The target is a bilaterian protein annotated as containing a condensin complex subunit 1 C-terminal domain, and the sequence used may be just one domain of it. The site is a mostly helical surface where hydrophobic side chains lie among polar and charged ones.

Target: METWMDGVPLEGKESVCKAEVVPIFVQLLEDEDAEVRANAAGALMFTTITTQGKYAALHSGAIPKLLALVKDSHSKVRLNCIKALTTLSETPEGRKVLLPDVNLIQECLSDSNEAVSRAAAIAVQVIQWKP

Starting 84-residue minibinder: FSFFELRDPDTLRRLPRRLIRFARRNKKSGFDDDVLDFLDEILDELEDSDESDDEARETLRSIILFFFFFFDDDELEEFEEEVS

Computed backbone of the complex, before any changes:
């Protein structure tokens, strides 16, 4: 199983590098190589677990770029972007930005890749906060 | 396991460390110890920092969702039996 921070240790630099690297990962979402895009989205899902990481991603314009990639031709890109969007939707700011476009995630419910479809189902529930 | 439980403060406080411990024992998913150590560090920072309850809950839910995305149905069922 491939990691989104393939081979890069976080030891010794974790508190300094977590939020500071987020804008770099957002830029990499536009890379021409699908493996780079997939790894960047996976790194964003991981680094946006914290409030500081969520904030850095939101202020770097991550949501529109991730949304554009939920229809990417490579399933790993689609999957990781849905995961990252879900973590960002835990914030009020991220949820507000994402809600108007939740239909794009809903379209992923019929994705041919079962992992993507399952992730989209989770994402819709989190974004919409249904009791 | 339901998303309603993610709104319960006691569940949010206990579940992340239990998920990390479960992942260390059950290596089907192939989690690196570095990933699990990072998540433990986040939890330690929440205990050591003065954050608002809302921000802490957002982080705790994100950790739980991280595992929901990575565990298959068999792993989730096994975890649910352990904590029930």
């Amino acid at each position: 199983m491939e990691t989104w921070m393939d081979g890069v240790p976080l030891e010794g630099k974790e508190s300094v590098c977590k939020a500071e690297v987020v804008p770099i990962f957002v830029q990499l979402l536009e890379d021409e190589d699908a493996e780079v895009r997939a790894n960047a989205a996976g790194a964003l899902m991981f680094t946006t677990i914290t409030t500081q990481g969520k904030y850095a991603a939101l202020h770097s314009g991550a949501i529109p770029k991730l949304l554009a990639l939920v229809k990417d031709s490579h399933s790993k890109v689609r999957l990781n972007c849905i995961k990252a969007l879900t973590t960002l939707s835990e914030t009020p700011e991220g949820r507000k930005v994402l809600l108007p476009d939740v239909n794009l995630i809903q379209e992923c419910l019929s994705d041919s890749n079962e992992a993507v479809s399952r992730a989209a189902a989770i994402a819709v529930q989190v974004i919409q906060w249904k009791p | 396991f339901s998303f309603f439980e993610l709104r319960d403060p006691d569940t949010l406080r206990r579940l992340p460390r239990r998920l990390i411990r479960f992942a260390r024992r059950n290596k089907k998913s192939g989690f690196d110890d570095d990933v699990l150590d990072f998540l433990d560090e986040i939890l330690d920072e929440l205990e050591d920092s003065d954050e608002s309850d809302d921000e802490a809950r957002e982080t705790l839910r994100s950790i739980i969702l991280f595992f929901f995305f990575f565990f298959d149905d068999d792993e989730l069922e096994e975890f649910e039996e352990e904590v029930s």

Binder helix 2 meets the target around Phe46 and Thr50, while helix 3 stretches from target Thr51 past Ile49 and Glu90 to Arg118. All structures and binding effects here are computed, not measured.

## Trial 1

Asp32→Ile + Phe68→His + Phe69→Gly alters a loop and helix 3. Asp32 has no steady contact, Phe68 makes a backbone hydrogen bond to target Arg118, and Phe69 rests against target Lys83, Thr86, Ala119 and Ile122.

With these mutations, the binder is predicted to bind far less avidly, and the starting design stays. No reliable pose emerges. Glycine removes a well-packed ring and destabilizes helices, making it the likeliest of the possible causes.

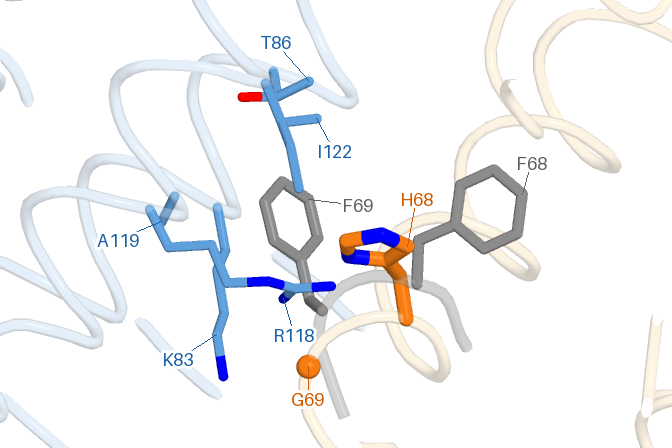
Phe69→Gly and Phe68→His overlaid on the earlier pose near target Lys83, Arg118 and Ile122, with old side chains gray, new ones orange and target residues blue. Here and below, any dashes link polar atoms that lie close in one sampled model; the text counts only contacts that most of the models share.

## Trial 2

Glu5→Gln + Glu58→Ala replaces two acids. Glu5 is in a loop without steady contacts, while Glu58 in helix 3 lies against target Glu90 and Thr91.

With both introduced, predicted affinity rises, and this becomes the working design. Ala58 still touches Glu90, binder Glu51 reaches target Thr51, and binder Phe71 gains a backbone hydrogen bond to target Arg118. Removing a negative charge beside Glu90 plausibly helps, though Gln5 may contribute.

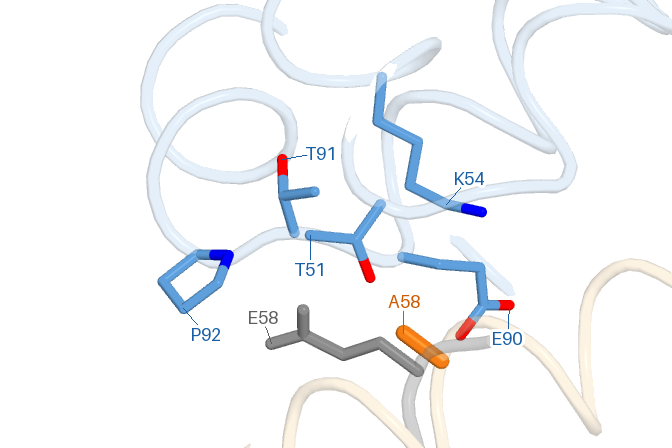
Glu58→Ala beside target Glu90 and Thr91.

## Trial 3

Phe38→Ala removes a helix 2 ring that leans on target Phe46.

The variant's modelled grip is tighter, and it becomes the working design. Ala38 keeps the contact, while binder Leu39 now meets Phe46 and binder Ile42 meets target Ile49. The smaller side chain probably lets the helix settle closer.

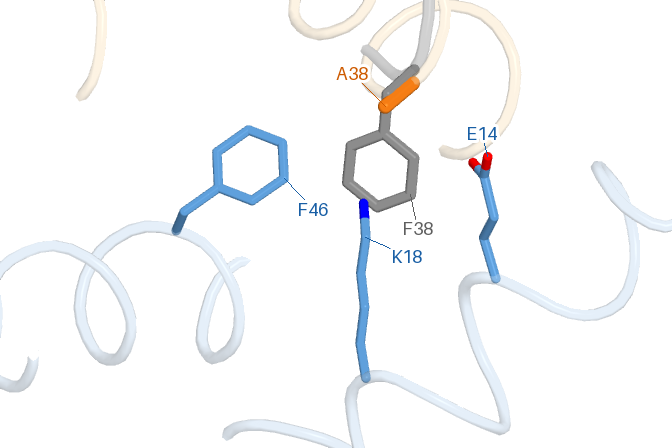
Phe38→Ala near target Phe46 and Lys18.

## Trial 4

Asp34→Ser changes a helix 2 residue with no steady contact in the working design.

Compared with that design, it produces equivalent predicted binding and is not kept. Ser34 only grazes target Lys13, suggesting a peripheral position.

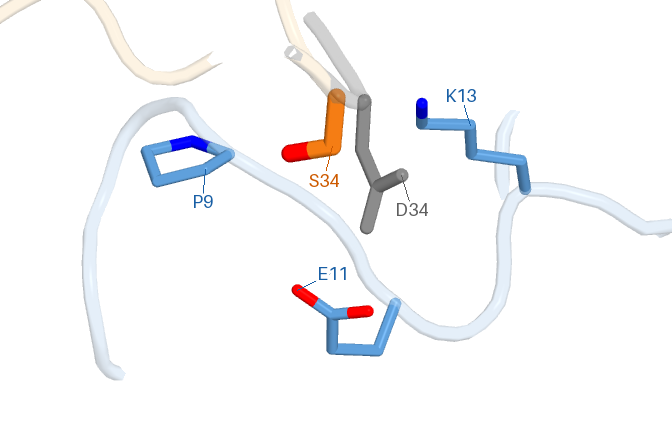
Asp34→Ser near target Glu11 and Lys13.

## Trial 5

Glu45→Phe + Ala58→Glu + Arg61→Lys spans helices 2 and 3. Glu45 hydrogen-bonds to target Ser15. Ala58 and Arg61 both touch target Glu90, the arginine through a salt bridge.

With this set, the binder is expected to bind far less avidly, so it is dropped. Phe45 finds no steady partner, and Lys61 touches Glu90 without bridging it. Glu58 hydrogen-bonds to target Thr51, while binder Glu51 loses that bond. Returning an acid beside Glu90 while losing the salt bridge looks costly, but the effects are not separated.

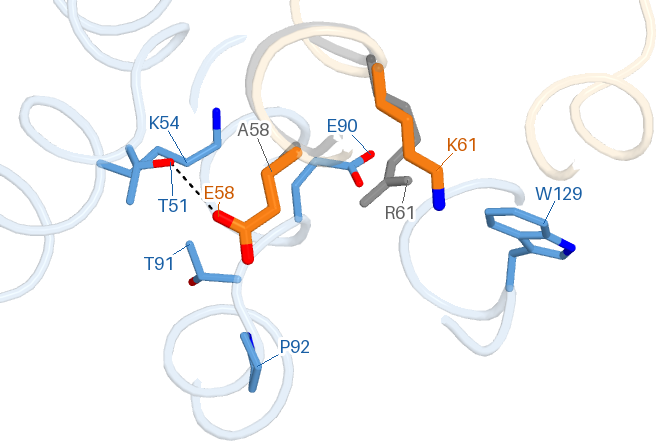
Ala58→Glu and Arg61→Lys around target Thr51 and Glu90.

## Trial 6

Glu41→Asp shortens a helix 2 acid that sits near the like charge of target Glu14.

With it introduced, computed affinity holds steady, and the working design is unchanged. Asp41 has no steady contact, so any repulsion it relieves was probably minor. Binder Arg7 and Arg61 pick up target Lys130 and Trp129, respectively, without evident benefit.

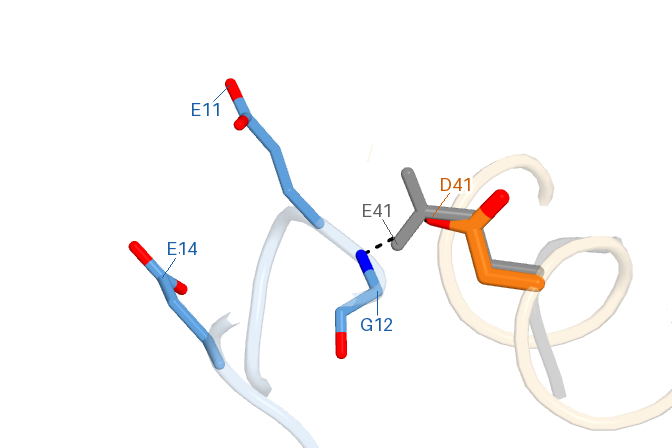
Glu41→Asp near target Glu14.

## Trial 7

Leu39→Tyr + Ser62→Ala changes a helix 2 leucine that touches target Phe46 and a helix 3 serine that touches target Ile49 and hydrogen-bonds to target Lys54.

This variant's predicted grip is far looser, and it is set aside. Ala62 keeps Ile49 but cannot bond to Lys54. Tyr39 spreads across Phe46 and Ile49, while binder Ala38 loses Phe46 and binder Phe66 loses Ile49. The missing hydroxyl, crowding by tyrosine, or both could be responsible.

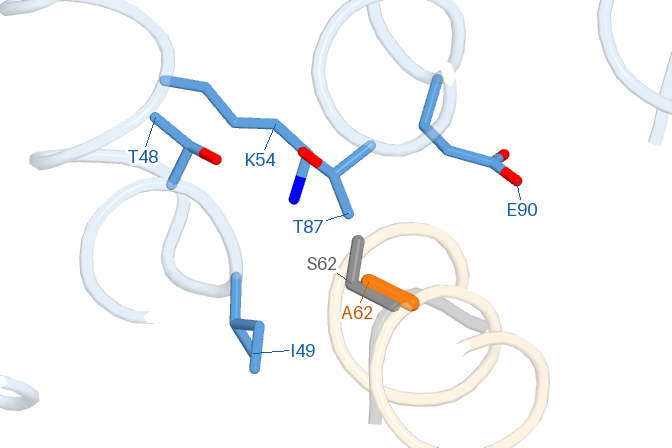
Ser62→Ala beside target Ile49 and Lys54.

## Trial 8

Ile63→Lys + Phe69→Tyr + Asp73→Asn involves helices 3 and 4. Ile63 contacts target Ile49, Phe69 nestles among target Met45, Lys83, Thr86, Ala119 and Ile122, and Asp73 forms a salt bridge with target Arg118.

Together they produce far looser predicted binding and are discarded. The variant has no dependable pose. A charge beside Ile49 and a hydroxyl in the Phe69 pocket may both be hard to bury, and the salt bridge is forfeited too.

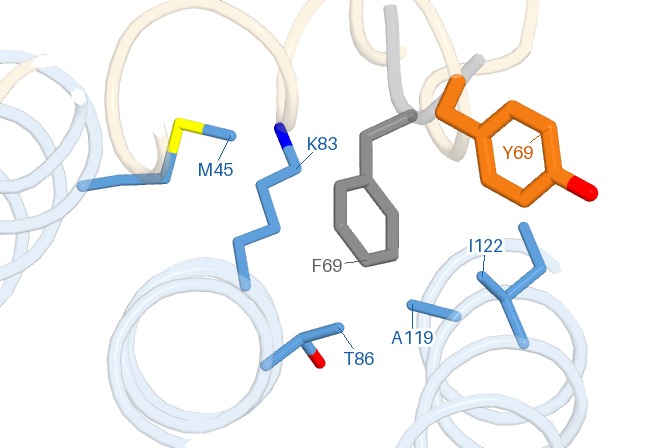
Phe69→Tyr overlaid on the earlier pose among target Met45, Lys83, Thr86, Ala119 and Ile122.

## Trial 9

Glu41→Pro + Leu65→Met replaces the helix 2 acid near target Glu14 and a helix 3 leucine touching target Glu90 and Val126.

With this pair, the binder is predicted to bind far less avidly, and neither is kept. Met65 contacts target Thr86, Ile122 and Val126, while Pro41 has no steady contact. Neighbouring Ile42 loses target Ile49, consistent with proline distorting helix 2, although methionine may share the blame.

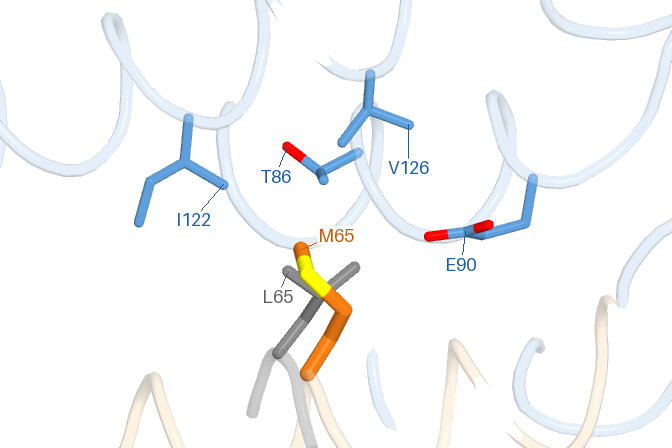
Leu65→Met among target Thr86, Glu90, Ile122 and Val126.

## Trial 10

Ala58→Asp + Arg61→Met + Ser62→Tyr falls within helix 3. Ala58 touches target Glu90, Arg61 forms a salt bridge with it, and Ser62 lies by target Ile49 and bonds to target Lys54.

With these introduced, predicted affinity falls sharply, and the working design stands. No trustworthy pose is found. An acid near Glu90, removal of its positive partner and a bulky ring in serine's place are all plausible causes.

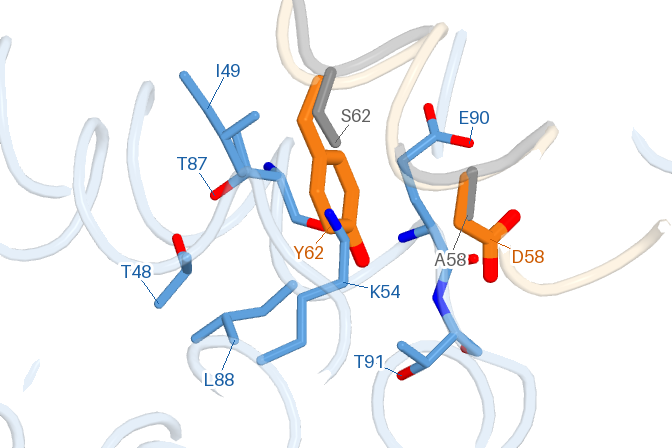
Ser62→Tyr and Ala58→Asp overlaid on the earlier pose near target Ile49, Lys54 and Glu90.

## Trial 11

Pro16→Ser + Glu41→Asp + Phe68→Tyr changes helices 1, 2 and 3. Pro16 has no steady contact, Glu41 is near target Glu14, and Phe68 brushes target Ile122.

The variant's computed grip is tighter, and all three enter the working design. Tyr68 makes a backbone hydrogen bond to target Arg118. Binder Phe4 settles onto target Ile122, Gln125 and Val126, while binder Ile63 leaves target Ile49. Ser16 and Asp41 have no steady contacts. Since Asp41 alone was neutral, Ser16 or Tyr68 more likely helps, perhaps by repositioning the binder's N-terminal loop.

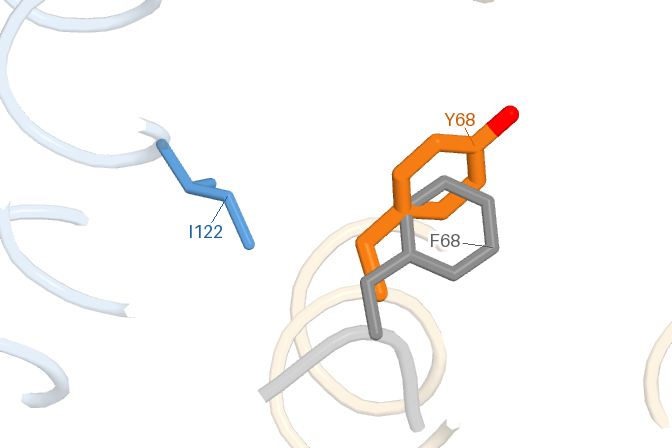
Phe68→Tyr beside target Ile122.

## Trial 12

Glu55→Asp shortens a helix 3 acid resting on target Thr51.

It produces equivalent modelled binding and is not adopted. Asp55 keeps the contact, so the extra length appears unnecessary.

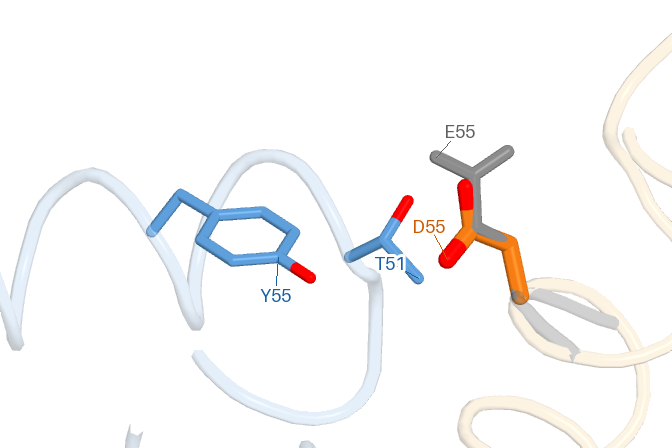
Glu55→Asp near target Thr51 and Tyr55.

## Trial 13

Ala38→Arg + Phe69→Met + Leu76→Met spans helices 2 to 4. Ala38 touches target Phe46, Phe69 fills the pocket between target Met45 and Ile122, and Leu76 skims target Arg118.

With these, the binder is expected to bind less avidly, and they are left out. Arg38 and Met76 keep the same partners. Met69 stays in the pocket but trades target Met45 for Ile82. A flexible chain may fill it less well than a ring, or renewed bulk at 38 may hinder helix 2.

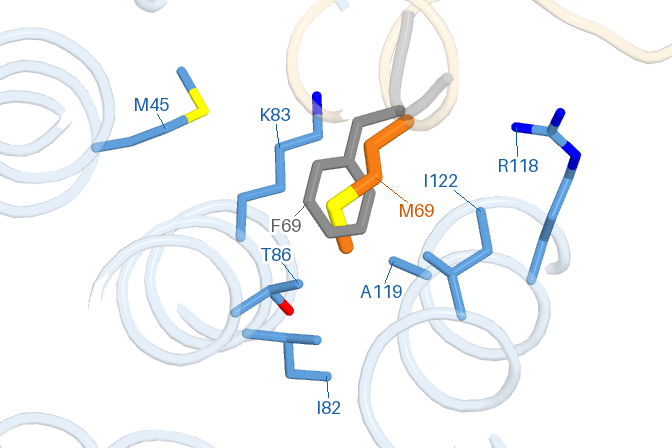
Phe69→Met among target Met45, Ile82, Thr86 and Ile122.

## Trial 14

Glu55→Asp + Arg57→Ala changes helix 3, where Glu55 rests on target Thr51 and Arg57 just reaches target Trp129.

With both introduced, predicted affinity falls, and the pair is dropped. Asp55 keeps Thr51 and was neutral alone, which implicates Ala57, now without a steady contact. Binder Phe4 and Gln5 pack against Trp129, but Phe4 loses target Ile122 and its backbone bond to Trp129, and binder Arg7 loses its bond to target Lys130. Arg57 may help position the N-terminal loop.

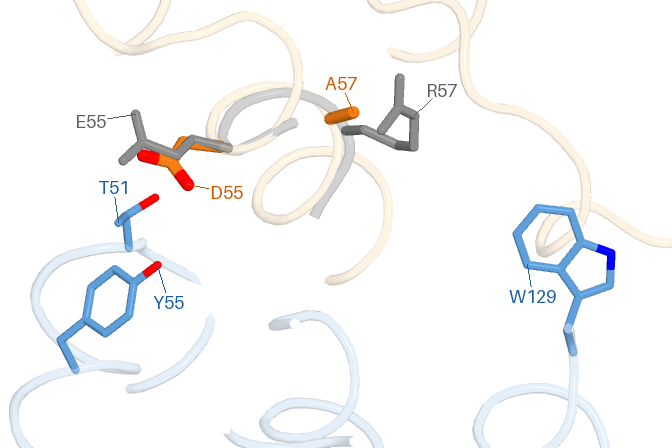
Glu55→Asp and Arg57→Ala near target Thr51 and Trp129.

## Trial 15

Ala56→Arg + Leu65→Ile alters helix 3. Ala56 has no steady contact, while Leu65 lies on target Thr86 and Val126.

The variant's predicted grip is no tighter or looser, and it is not kept. Ile65 retains both partners and adds target Glu90, while Arg56 finds none. A similarly sized hydrophobic residue seems sufficient at 65.

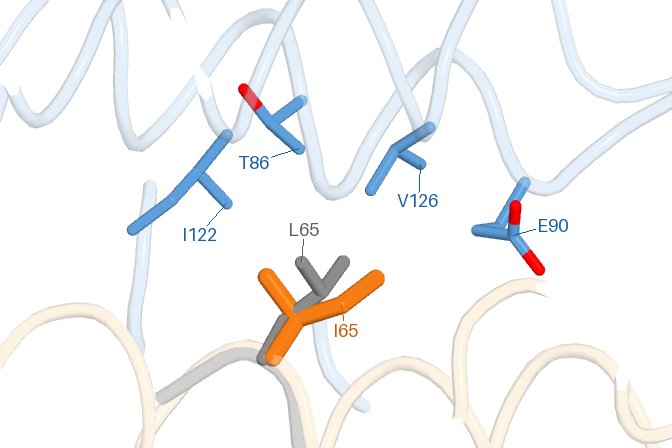
Leu65→Ile among target Thr86, Glu90 and Val126.

## Trial 16

Arg13→Leu removes a helix 1 charge with no steady target contact.

It produces equivalent computed binding, leaving the working design in place. Leu13 also stays clear of the target. New contacts from binder Asp34 to target Lys13 and binder Ile63 to target Ile49 bring no evident gain.

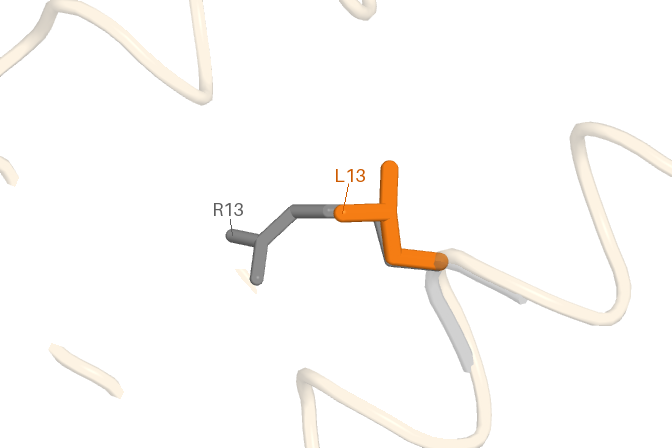
Arg13→Leu, with no target residue close enough to draw.

## Trial 17

Asp73→Glu lengthens the helix 4 acid that forms a salt bridge with target Arg118.

With it, the binder is predicted to bind just as before, so Asp73 stays. Glu73 only grazes Arg118, and binder Val35 gains target Met5. The bridge appears dispensable, at least while a negative charge remains nearby.

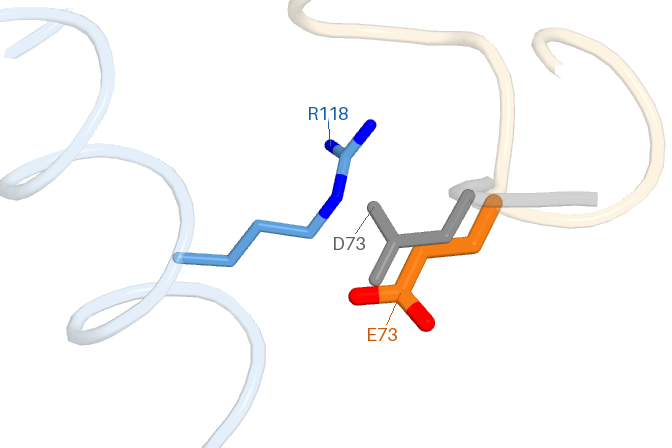
Asp73→Glu beside target Arg118.

## What the target favors

The best design, from trial 11, carries Glu5→Gln + Pro16→Ser + Phe38→Ala + Glu41→Asp + Glu58→Ala + Phe68→Tyr. It has a confidently modelled interface and is predicted to bind far better than the start.

Final binder: FSFFQLRDPDTLRRLSRRLIRFARRNKKSGFDDDVLDALDDILDELEDSDESDDEARATLRSIILFFYFFFDDDELEEFEEEVS

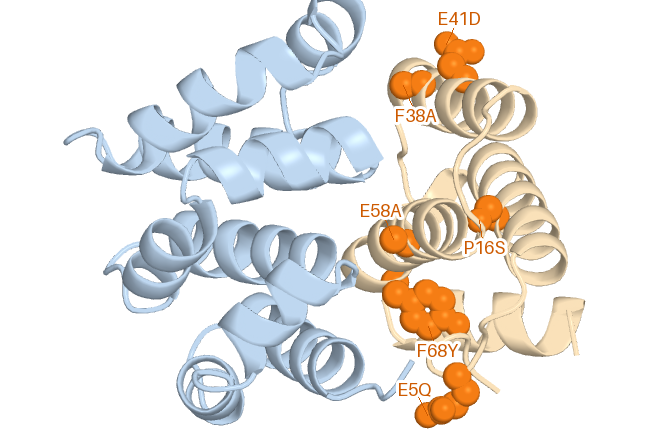
The final complex, with the target pale blue, the binder pale orange and side chains that differ from the start as orange spheres.

The predictions favor a hydrophobic face on binder helix 3: Phe69 in the pocket by target Met45 and Ile122, Phe66 on target Met45 and Phe46, and leucine or isoleucine at 65 by target Val126. On helix 2, they favor a small residue at 38, with Leu39 and Ile42 covering target Phe46 and Ile49.

Around target Glu90, they favor small, uncharged Ala58 and positive Arg61, with Ser62 bonding to target Lys54. At the far end, binder Tyr68 and Phe71 make backbone bonds to target Arg118, and Phe4 and Arg7 hold the target's C-terminal stretch, apparently supported by Arg57. Binder positions 13, 34, 55 and 73 tolerate the substitutions tried.

The predictions argue against bulk at 38, acids at 58, proline within helix 2, and replacing Arg57, Arg61, Ser62 or Phe69. Most of these warnings come from combined mutations, so each one's individual cost remains uncertain.